Side-chain substitutions in an antibody Fv directed at a DUF1292 protein

An acidic surface mixed with hydrophobic side chains poses a double problem: a binder must cover the nonpolar groups while leaving nearby carboxylates with water or a polar partner. The target here, a DUF1292 domain-containing protein from Bacillota, presents such a surface to an antibody Fv. All structures and effects come from comparing computed models of the complex, and none is measured.

Target sequence: MKEDYGNDFVTIIDDEGNEFELELLDTIDYNGESYAAFLPTDMDEDDPDYGLILLNIVTDENGDELYESIDDDEKLEQVHQMFLTIFEAEADDEE

Starting Fv: VH: QVQLVQSGAEVKKPGSSVKVSCKASGGIFSDSLFSWVRQAPGQGLEWMGGIFAYSGRTNYAQKFQGRVTITADESTSTAYMELSSLRSEDTAVYYCARFDLIKLHRFFWGQGTLVTVSS VL: DIVMTQSPDSLAVSLGERATINCKSSQSFKSRSRLLHYFAWYQQKPGQPPKLLIYWISRRASGVPDRFSGSGSGTDFTLTISSLQAEDVAVYYCQQMRGIRITFGQGTKVEIK

Predicted complex (target, then binder):
């Protein structure tokens, strides 16, 4: 994929059939898990829920990749620490 | 929502220090990167340094290394920037800016604090 | 350190015409995550703090008119004002962040021709 940021849009359908258009920012591999990071395209940025949406990338029984929500509180805390670690590591690389 | 309120204007003599505060409200304080940016009269925006609120880890622009100290106090939801050995060319508006490292939305800016260094 | 160089330093454009501002990074980002490649554009008028126009390269901030757009990739980024209005007279800054370090371009002054 080309390095032209902001060109990758994905439509996610929830369990109720609602469609959400999300802008894919990145995919991240961390501790054997894979994640996709999105920003909403249709949400008001003043909405208190506006922000990064992180989904697990999993493989279904047909070998297709799917996006899965991260609902477990312990898992969410681990992901929070992952982000802080990644930003601090990047700062170390700067000199 | 997210707000940053900075301390008031200061007039300082050369050789002294100034400490500017930045009170944050909204969001989760420990998820934040706080950054300090200044702008001298008629000049551009100049990054001074920043702090990861969670860890207290800092990084400073080389120009200010040794003169600037940035801190964050979660108990008062306040970030600070202290600049020592002031000179007349340190006369500027000093801004704090906040970026949530989990939401990855945008920087929110304080209103700015004018620091005037004169004899 | 990354250097962000804007071009031109100043720009005079007739009302209703297109204004284009370029920002070039001295380094292409190589990092673990594209999430660390934050890029924004700001507008600043005399006596005011900078106002966010564009975040994440191409997303308009709330309340920013449709005539403002951003694009870019690698080391090269562009702010476009499709039809310049009188209220767009200002200085424009690009901003890049890597980890914790922030770099601003030197600014581009936009005036009515």
């Amino acid at each position: 994929m080309k390095e032209d940021y902001g060109n990758d849009f994905v439509t996610i359908i929830d369990d109720e059939g609602n469609e959400f258009e999300l802008e894919l920012l990145d995919t991240i591999d961390y501790n054997g898990e894979s994640y996709a990071a999105f920003l909403p395209t249709d949400m008001d940025e003043d909405d208190p829920d506006y922000g990064l949406i992180l989904l697990n990338i999993v493989t279904d029984e047909n070998g297709d990749e799917l996006y899965e929500s991260i609902d477990d509180d312990e898992k969410l805390e681990q992901v929070h620490q992952m982000f802080l670690t990644i930003f601090e590591a990047e700062a170390d690389d700067e000199e | 929502q997210v707000q940053l309120v900075q301390s008031g204007a200061e007039v300082k003599k050369p050789g002294s220090s100034v400490k500017v505060s930045c009170k944050a409200s909204g969001g989760i304080f420990s998820d934040s990167l706080f950054s300090w940016v200044r702008q001298a009269p008629g000049q551009g925006l100049e990054w001074m340094g920043g702090i990861f609120a969670y860890s207290g880890r800092t990084n400073y622009a080389q120009k200010f290394q040794g003169r600037v100290t940035i801190t964050a106090d979660e108990s008062t939801s306040t970030a600070y920037m202290e600049l020592s050995s002031l000179r007349s060319e340190d006369t500027a508006v000093y801004y704090c800016a906040r970026f949530d490292l989990i939401k990855l939305h945008r920087f929110f800016w304080g209103q700015g604090t004018l620091v005037t260094v004169s004899s | 350190d990354i250097v962000m160089t804007q071009s031109p330093d100043s720009l005079a454009v007739s009302l209703g015409e297109r204004a284009t501002i370029n920002c070039k990074s001295s380094q292409s980002f190589k990092s673990r995550s594209r999430l660390l490649h934050y890029f924004a554009w700001y507008q600043q008028k005399p006596g005011q703090p900078p106002k966010l126009l564009i975040y994440w390269i191409s997303r308009r901030a709330s309340g920013v008119p449709d005539r403002f757009s951003g694009s870019g990739s690698g080391t090269d980024f562009t702010l476009t004002i499709s039809s310049l209005q009188a209220e767009d007279v200002a200085v424009y800054y690009c901003q890049q962040m890597r980890g914790i370090r922030i770099t601003f371009g030197q600014g581009t002054k936009v005036e009515i021709k």

Numbering is sequential along each chain. Binder residues are marked VH or VL, and unmarked residues belong to the target. Each candidate is made from the parent, the best design up to that point.

The first candidate changes L to V at position 35 of VL, in CDR-L1, where leucine lies against L25, D26, I28, A37 and F83. Following this substitution, the target is predicted to be bound less well than by the parent. No reliable pose emerges, so the new contacts are unknown, although valine may be too short to span this largely nonpolar patch. Leucine stays.

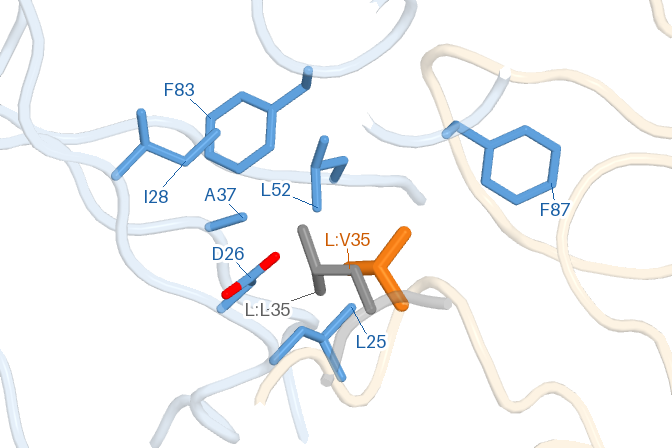
L to V at VL position 35 near L25, D26, I28 and F83, with the old side chain gray, the new one orange and target residues blue. Here and below, any dashes link polar atoms that lie close in one sampled model; the text counts only contacts that most of the models share.

The next candidate combines L to I at VH position 101 with L to N at VL position 36. The first leucine touches L84 and F87, the second I86, F87 and E90. With both substitutions, the modeled binder holds the target about as firmly as before. The pose shifts, isoleucine meets L84 and E88, and asparagine finds no lasting partner. New packing of VH I102 against L52 and F87 may help offset the losses. Neither change is kept.

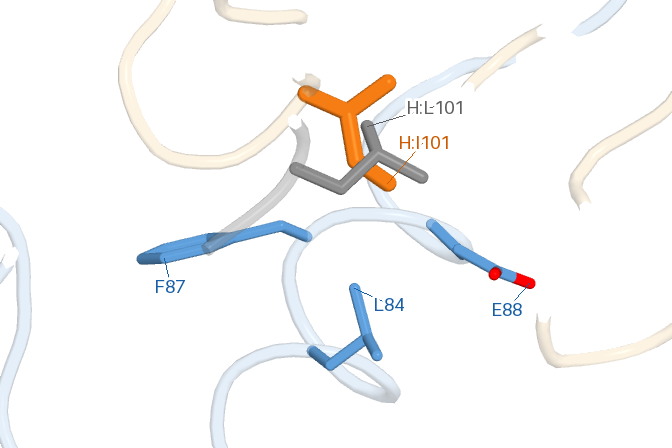
L to I at VH position 101, with L84, F87 and E88.

I to W at VH position 102, in CDR-H3, is paired with A to L at VL position 61, in CDR-L2. The isoleucine rests on H80 and F83, while the alanine only grazes E45. In silico, affinity improves over the parent. Tryptophan packs against L54, L76 and H80, hydrogen-bonds to H80 and pairs its backbone with that of L52, while leucine rests against E45. Both larger residues plausibly fill unused space, although their contributions cannot be separated. This candidate becomes the parent.

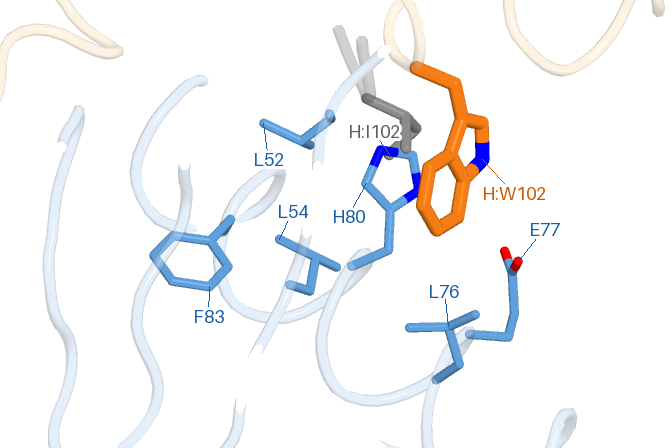
I to W at VH position 102, with L52, L54, L76, H80 and F83.

S to M at VL position 62 replaces a serine that hydrogen-bonds to E45 through both backbone and side chain. The expected effect on affinity is detrimental. Methionine keeps the backbone bond and touches D44, but has no hydroxyl to offer E45, and the bond from VH L101 to H80 also disappears. A small hydrogen-bond donor seems better suited to this acidic loop, and serine is retained.

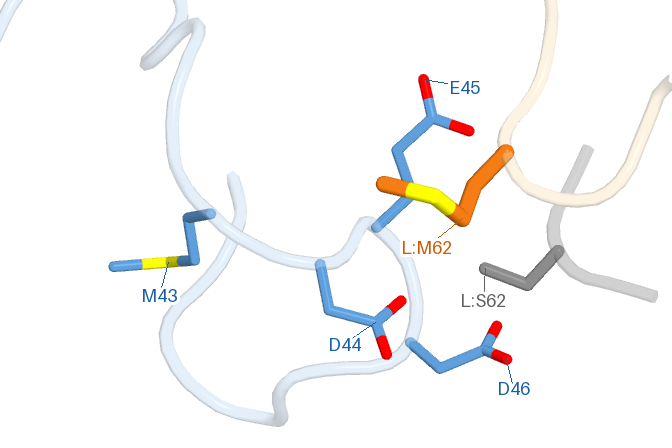
S to M at VL position 62, with M43, D44, E45 and D46.

Another candidate changes L to W at VL position 35, where leucine now touches L25 and F83. As modeled, the substitution appears to enhance binding. Tryptophan preserves those contacts, extends to D26, I86 and F87, and hydrogen-bonds to D26. Its broad ring probably bridges the target's strand and helix more fully, which also fits the poorer result with the smaller valine. The substitution is carried forward.

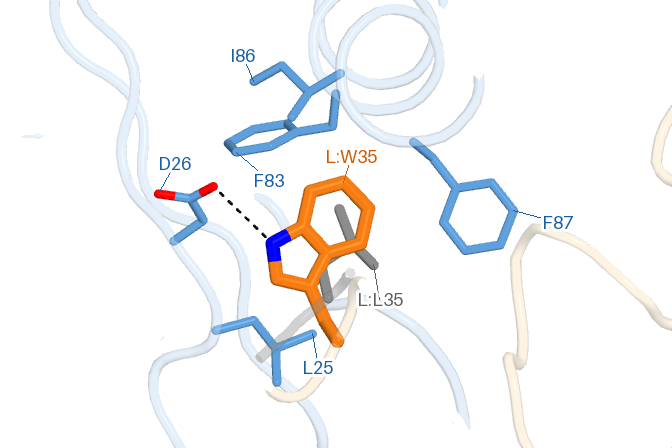
L to W at VL position 35, with L25, D26, F83, I86 and F87.

W to R at VH position 102 comes with R to H at VL position 59. The tryptophan sits among L52, L54, L76 and H80, and the arginine forms a salt bridge with E23 and a hydrogen bond with Y50. Following these substitutions, predicted binding is far worse. VH R102 gains a salt bridge to E77 and still engages H80, but no longer packs against the leucines, while VL H59 has only a hydrogen bond to E23. The new charge pair apparently cannot repay the combined losses, and the parent stands.

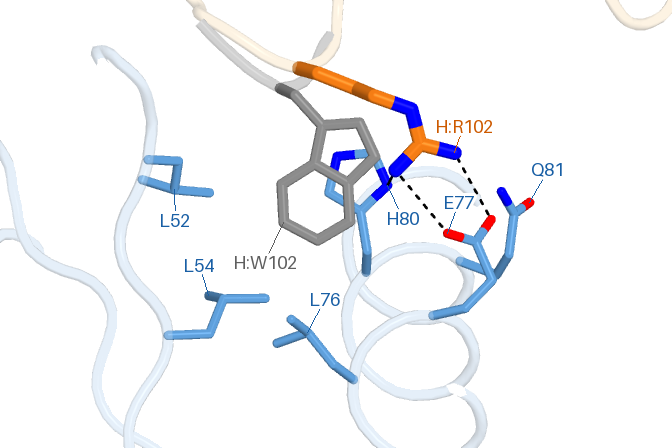
W to R at VH position 102, with L52, L54, L76, E77 and H80.

In VL, W to V at position 35 is combined with R to L at position 98. The tryptophan spans L25, D26 and the helix around F83, and the CDR-L3 arginine pairs with E90 and E95. With these changes, the binder is predicted to hold the target far less firmly. Valine only brushes L25 and F83, and leucine scarcely reaches E90 and A91. Lost packing and lost salt bridges probably both matter, and the pair is dropped.

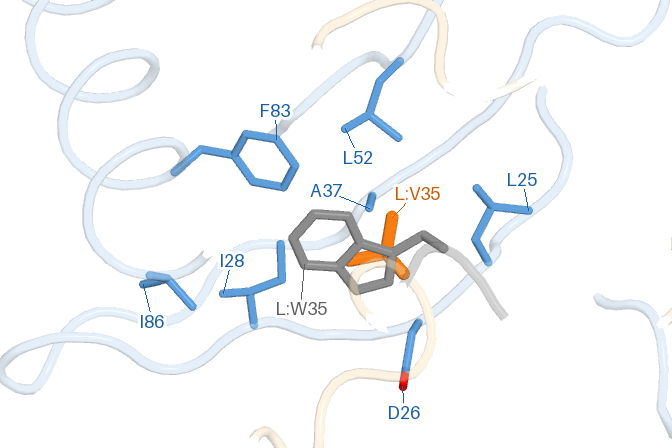
W to V at VL position 35, with L25, D26, F83 and I86.

Within CDR-H3, L to M at VH position 101 accompanies H to V at VH position 105. The leucine touches L84 and bonds to H80 through its backbone, while the histidine lies against E45 and Y50. Computed affinity rises above that of the parent. Methionine retains the leucine's contacts and adds F87, and valine keeps the histidine's partners. The flexible methionine may fit the helix face better, but neither substitution is tested alone. Both enter the parent.

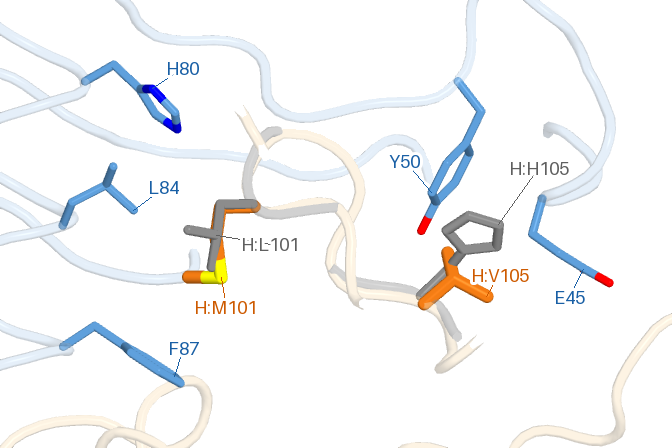
L to M at VH position 101 and H to V at VH position 105, with E45, Y50, H80, L84 and F87.

The next candidate carries S to Q at position 31 and I to L at position 102, both in VL. The serine hydrogen-bonds to E90, whereas the isoleucine has no persistent target contact. The predicted effect on affinity is unfavorable. Neither new residue engages the target steadily, and VL R32 loses its salt bridge to D26 and its packing against I86, which may contribute. The parent is unchanged.

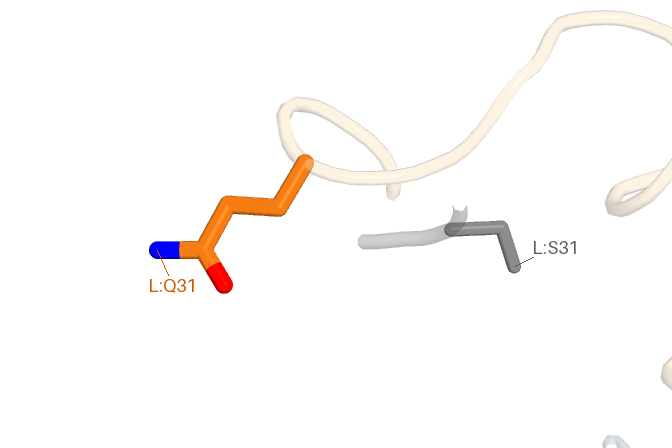
S to Q at VL position 31, with the old binder laid onto the new pose and no target residue near enough to draw.

S to Q at VL position 31 is then made alone, again replacing the serine that bonds to E90. In the model it appears to leave binding about the same, and it is not adopted. Glutamine has no stable partner, but the bridge from VL R32 to D26 survives. The serine's bond thus seems dispensable, and the preceding decline points to VL L102, acting indirectly, or to the combination.

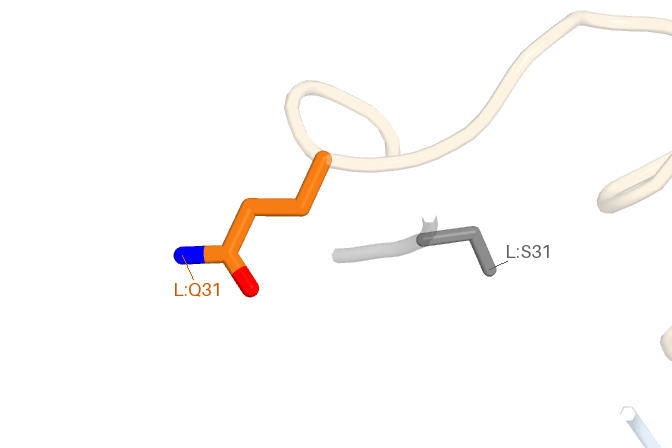
The lone substitution of S to Q at VL position 31, with the old binder superposed on the new pose and no target residue within drawing range.

L to A at VL position 36 is joined by R to H at VL position 101. The leucine covers I86, F87 and E90, and the arginine touches A91 and pairs with E94. Following these substitutions, the target is expected to be bound less well. Alanine retains F87 and E90 but misses I86, and histidine touches E94 without a salt bridge. Since an earlier pair tolerates asparagine at VL position 36, the lost charge may matter more, though this is uncertain. Both changes are discarded.

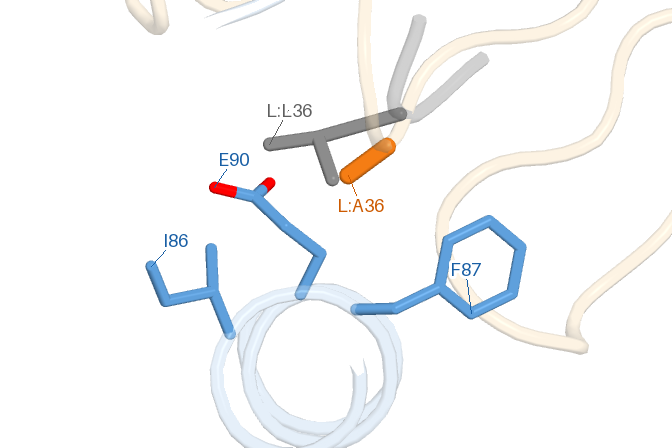
L to A at VL position 36, with I86, F87 and E90.

W to L at VH position 102 is tested with G to Y at VL position 99. The tryptophan contacts L52, L54, L76 and H80, while the glycine skims F87, E88, E90 and A91. With this pair, the modeled binder grips the target much less firmly. Leucine touches H80 and L84 but gives up the leucine cluster, and tyrosine presses against F87, E90, A91 and E94 in a shifted pose. Lost packing, displacement by the tyrosine, or both could be responsible. The parent is retained.

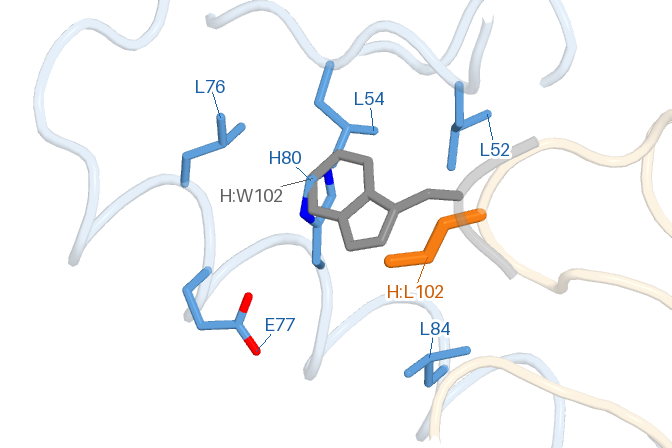
W to L at VH position 102, with L52, L54, L76, H80 and L84.

Another VL candidate has S to Y at position 33 and L to S at position 61. The original serine hydrogen-bonds to D26, and the leucine leans on E45. In silico, affinity declines relative to the parent. Tyrosine packs against D26 and I86 without that hydrogen bond, the new serine bonds to E45, and VL R32 loses its hold on D26 and I86. Tyrosine may crowd its neighbor, although removing the leucine could also count. Neither is kept.

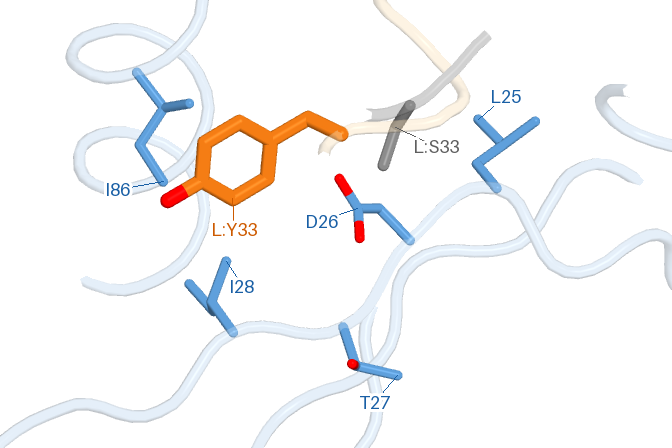
S to Y at VL position 33, with L25, D26, T27, I28 and I86.

Y to W at VL position 38 enlarges a CDR-L1 residue with no regular target contact. The computed effect on affinity is detrimental, so tyrosine stays. Tryptophan likewise makes no lasting contact. Elsewhere, VL W56 gains packing against L25 and L39 while VL R32 leaves I86, and these changes do not explain the decline.

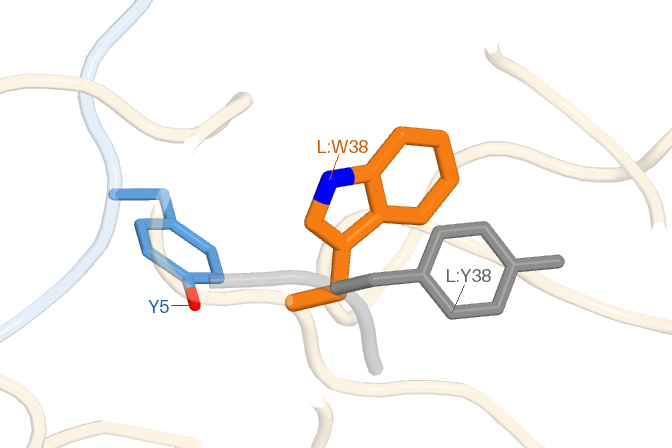
Y to W at VL position 38, with Y5.

I to V at VL position 100 trims a CDR-L3 residue that lightly touches F87 and A91. When modeled, this appears to leave binding essentially unaffected. Valine still grazes F87, suggesting that the missing methyl group does little at the interface. The parent keeps isoleucine.

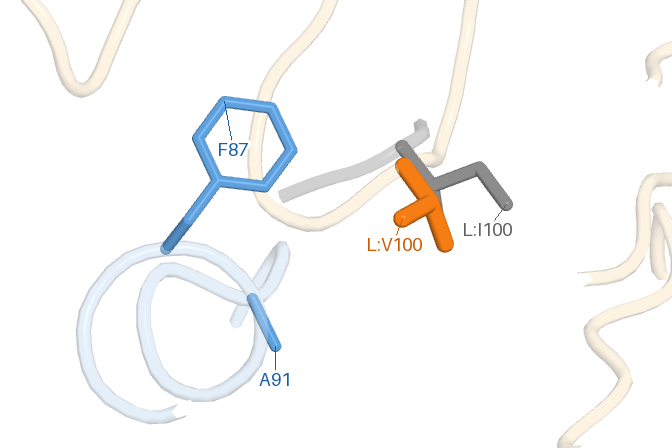
I to V at VL position 100, with F87 and A91.

V to R at VH position 105 is coupled with G to T at VL position 99. The valine rests on E45 and Y50, and the glycine lies at the edge of the helix around F87 and A91. Following these substitutions, the target is predicted to be bound far more weakly. The pose moves, arginine meets L52 instead of pairing with E45, threonine touches A91, and VH W102 loses L76. Added bulk at either site may unseat CDR-H3, and the candidate is set aside.

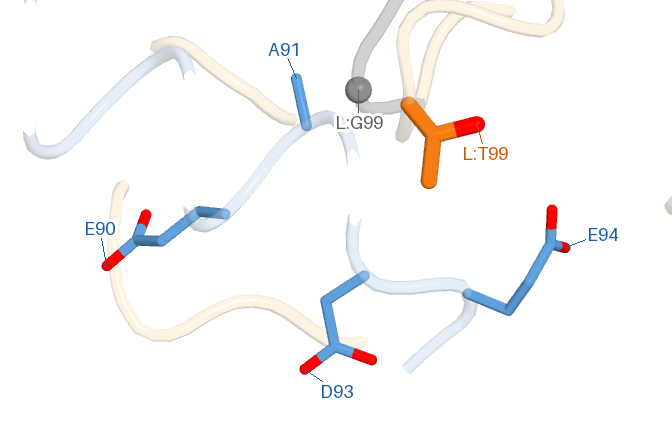
G to T at VL position 99, with E90, A91, D93 and E94, and the old binder laid onto the new pose.

L to S at VH position 104 is made together with R to K at VL position 34. The leucine contacts L52, and the arginine forms a salt bridge with E23. With these substitutions, the binder is expected to hold the target less firmly. Serine only brushes Y50, VH W102 stops packing against L52, and VH V105 leaves E45 and Y50. Lysine preserves the salt bridge and adds contacts with Y5, G6 and L25, so loosening of CDR-H3 is the likelier, though unproven, cause. Neither change is adopted.

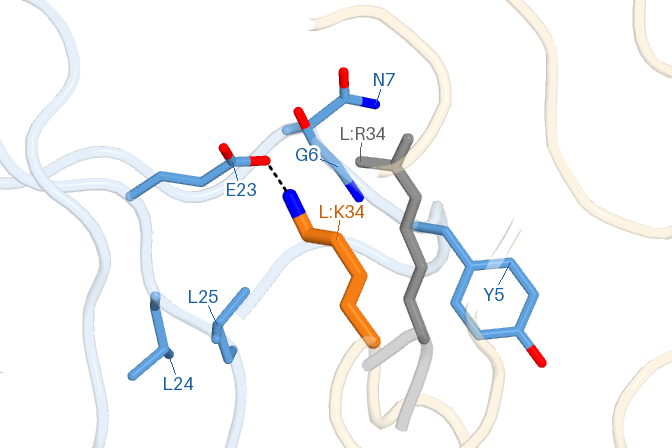
R to K at VL position 34, with Y5, G6, E23 and L25.

The best design overall carries VH M101, VH W102 and VH V105 together with VL W35 and VL L61. Its predicted binding is far better than that of the starting Fv, and its interface is modeled with confidence.

Final Fv: VH: QVQLVQSGAEVKKPGSSVKVSCKASGGIFSDSLFSWVRQAPGQGLEWMGGIFAYSGRTNYAQKFQGRVTITADESTSTAYMELSSLRSEDTAVYYCARFDMWKLVRFFWGQGTLVTVSS VL: DIVMTQSPDSLAVSLGERATINCKSSQSFKSRSRWLHYFAWYQQKPGQPPKLLIYWISRRLSGVPDRFSGSGSGTDFTLTISSLQAEDVAVYYCQQMRGIRITFGQGTKVEIK

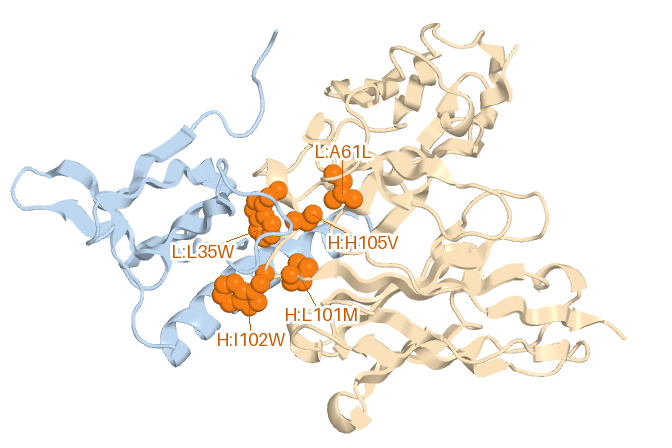
The final complex, with the target pale blue, the binder pale orange and side chains that differ from the start as orange spheres.

For this target, the predictions favor large aromatic side chains that both pack and donate a hydrogen bond. VL W35, the only gain isolated by a single substitution, joins L25 and D26 to F83 and F87. VH W102 occupies the site lined by L52, L54, L76 and H80, although its support comes from paired substitutions. Around them, the favored design places nonpolar residues at VH position 101 against L84 and F87, VH position 104 against L52, and VH position 105 and VL position 61 alongside E45.

At the acidic rim, the models favor a small hydrogen-bond donor at VL position 62 for E45, and arginines at VL positions 59, 98 and 101 for E23, E90 and E94, each arginine tested only in a pair. They disfavor valine at VL position 35, methionine at VL position 62 and tryptophan at VL position 38, as well as combinations that replace VH W102 or VH L104 or enlarge VL G99. Positive charge is no general remedy, since both candidates that put arginine into a CDR-H3 packing position are predicted to bind far worse.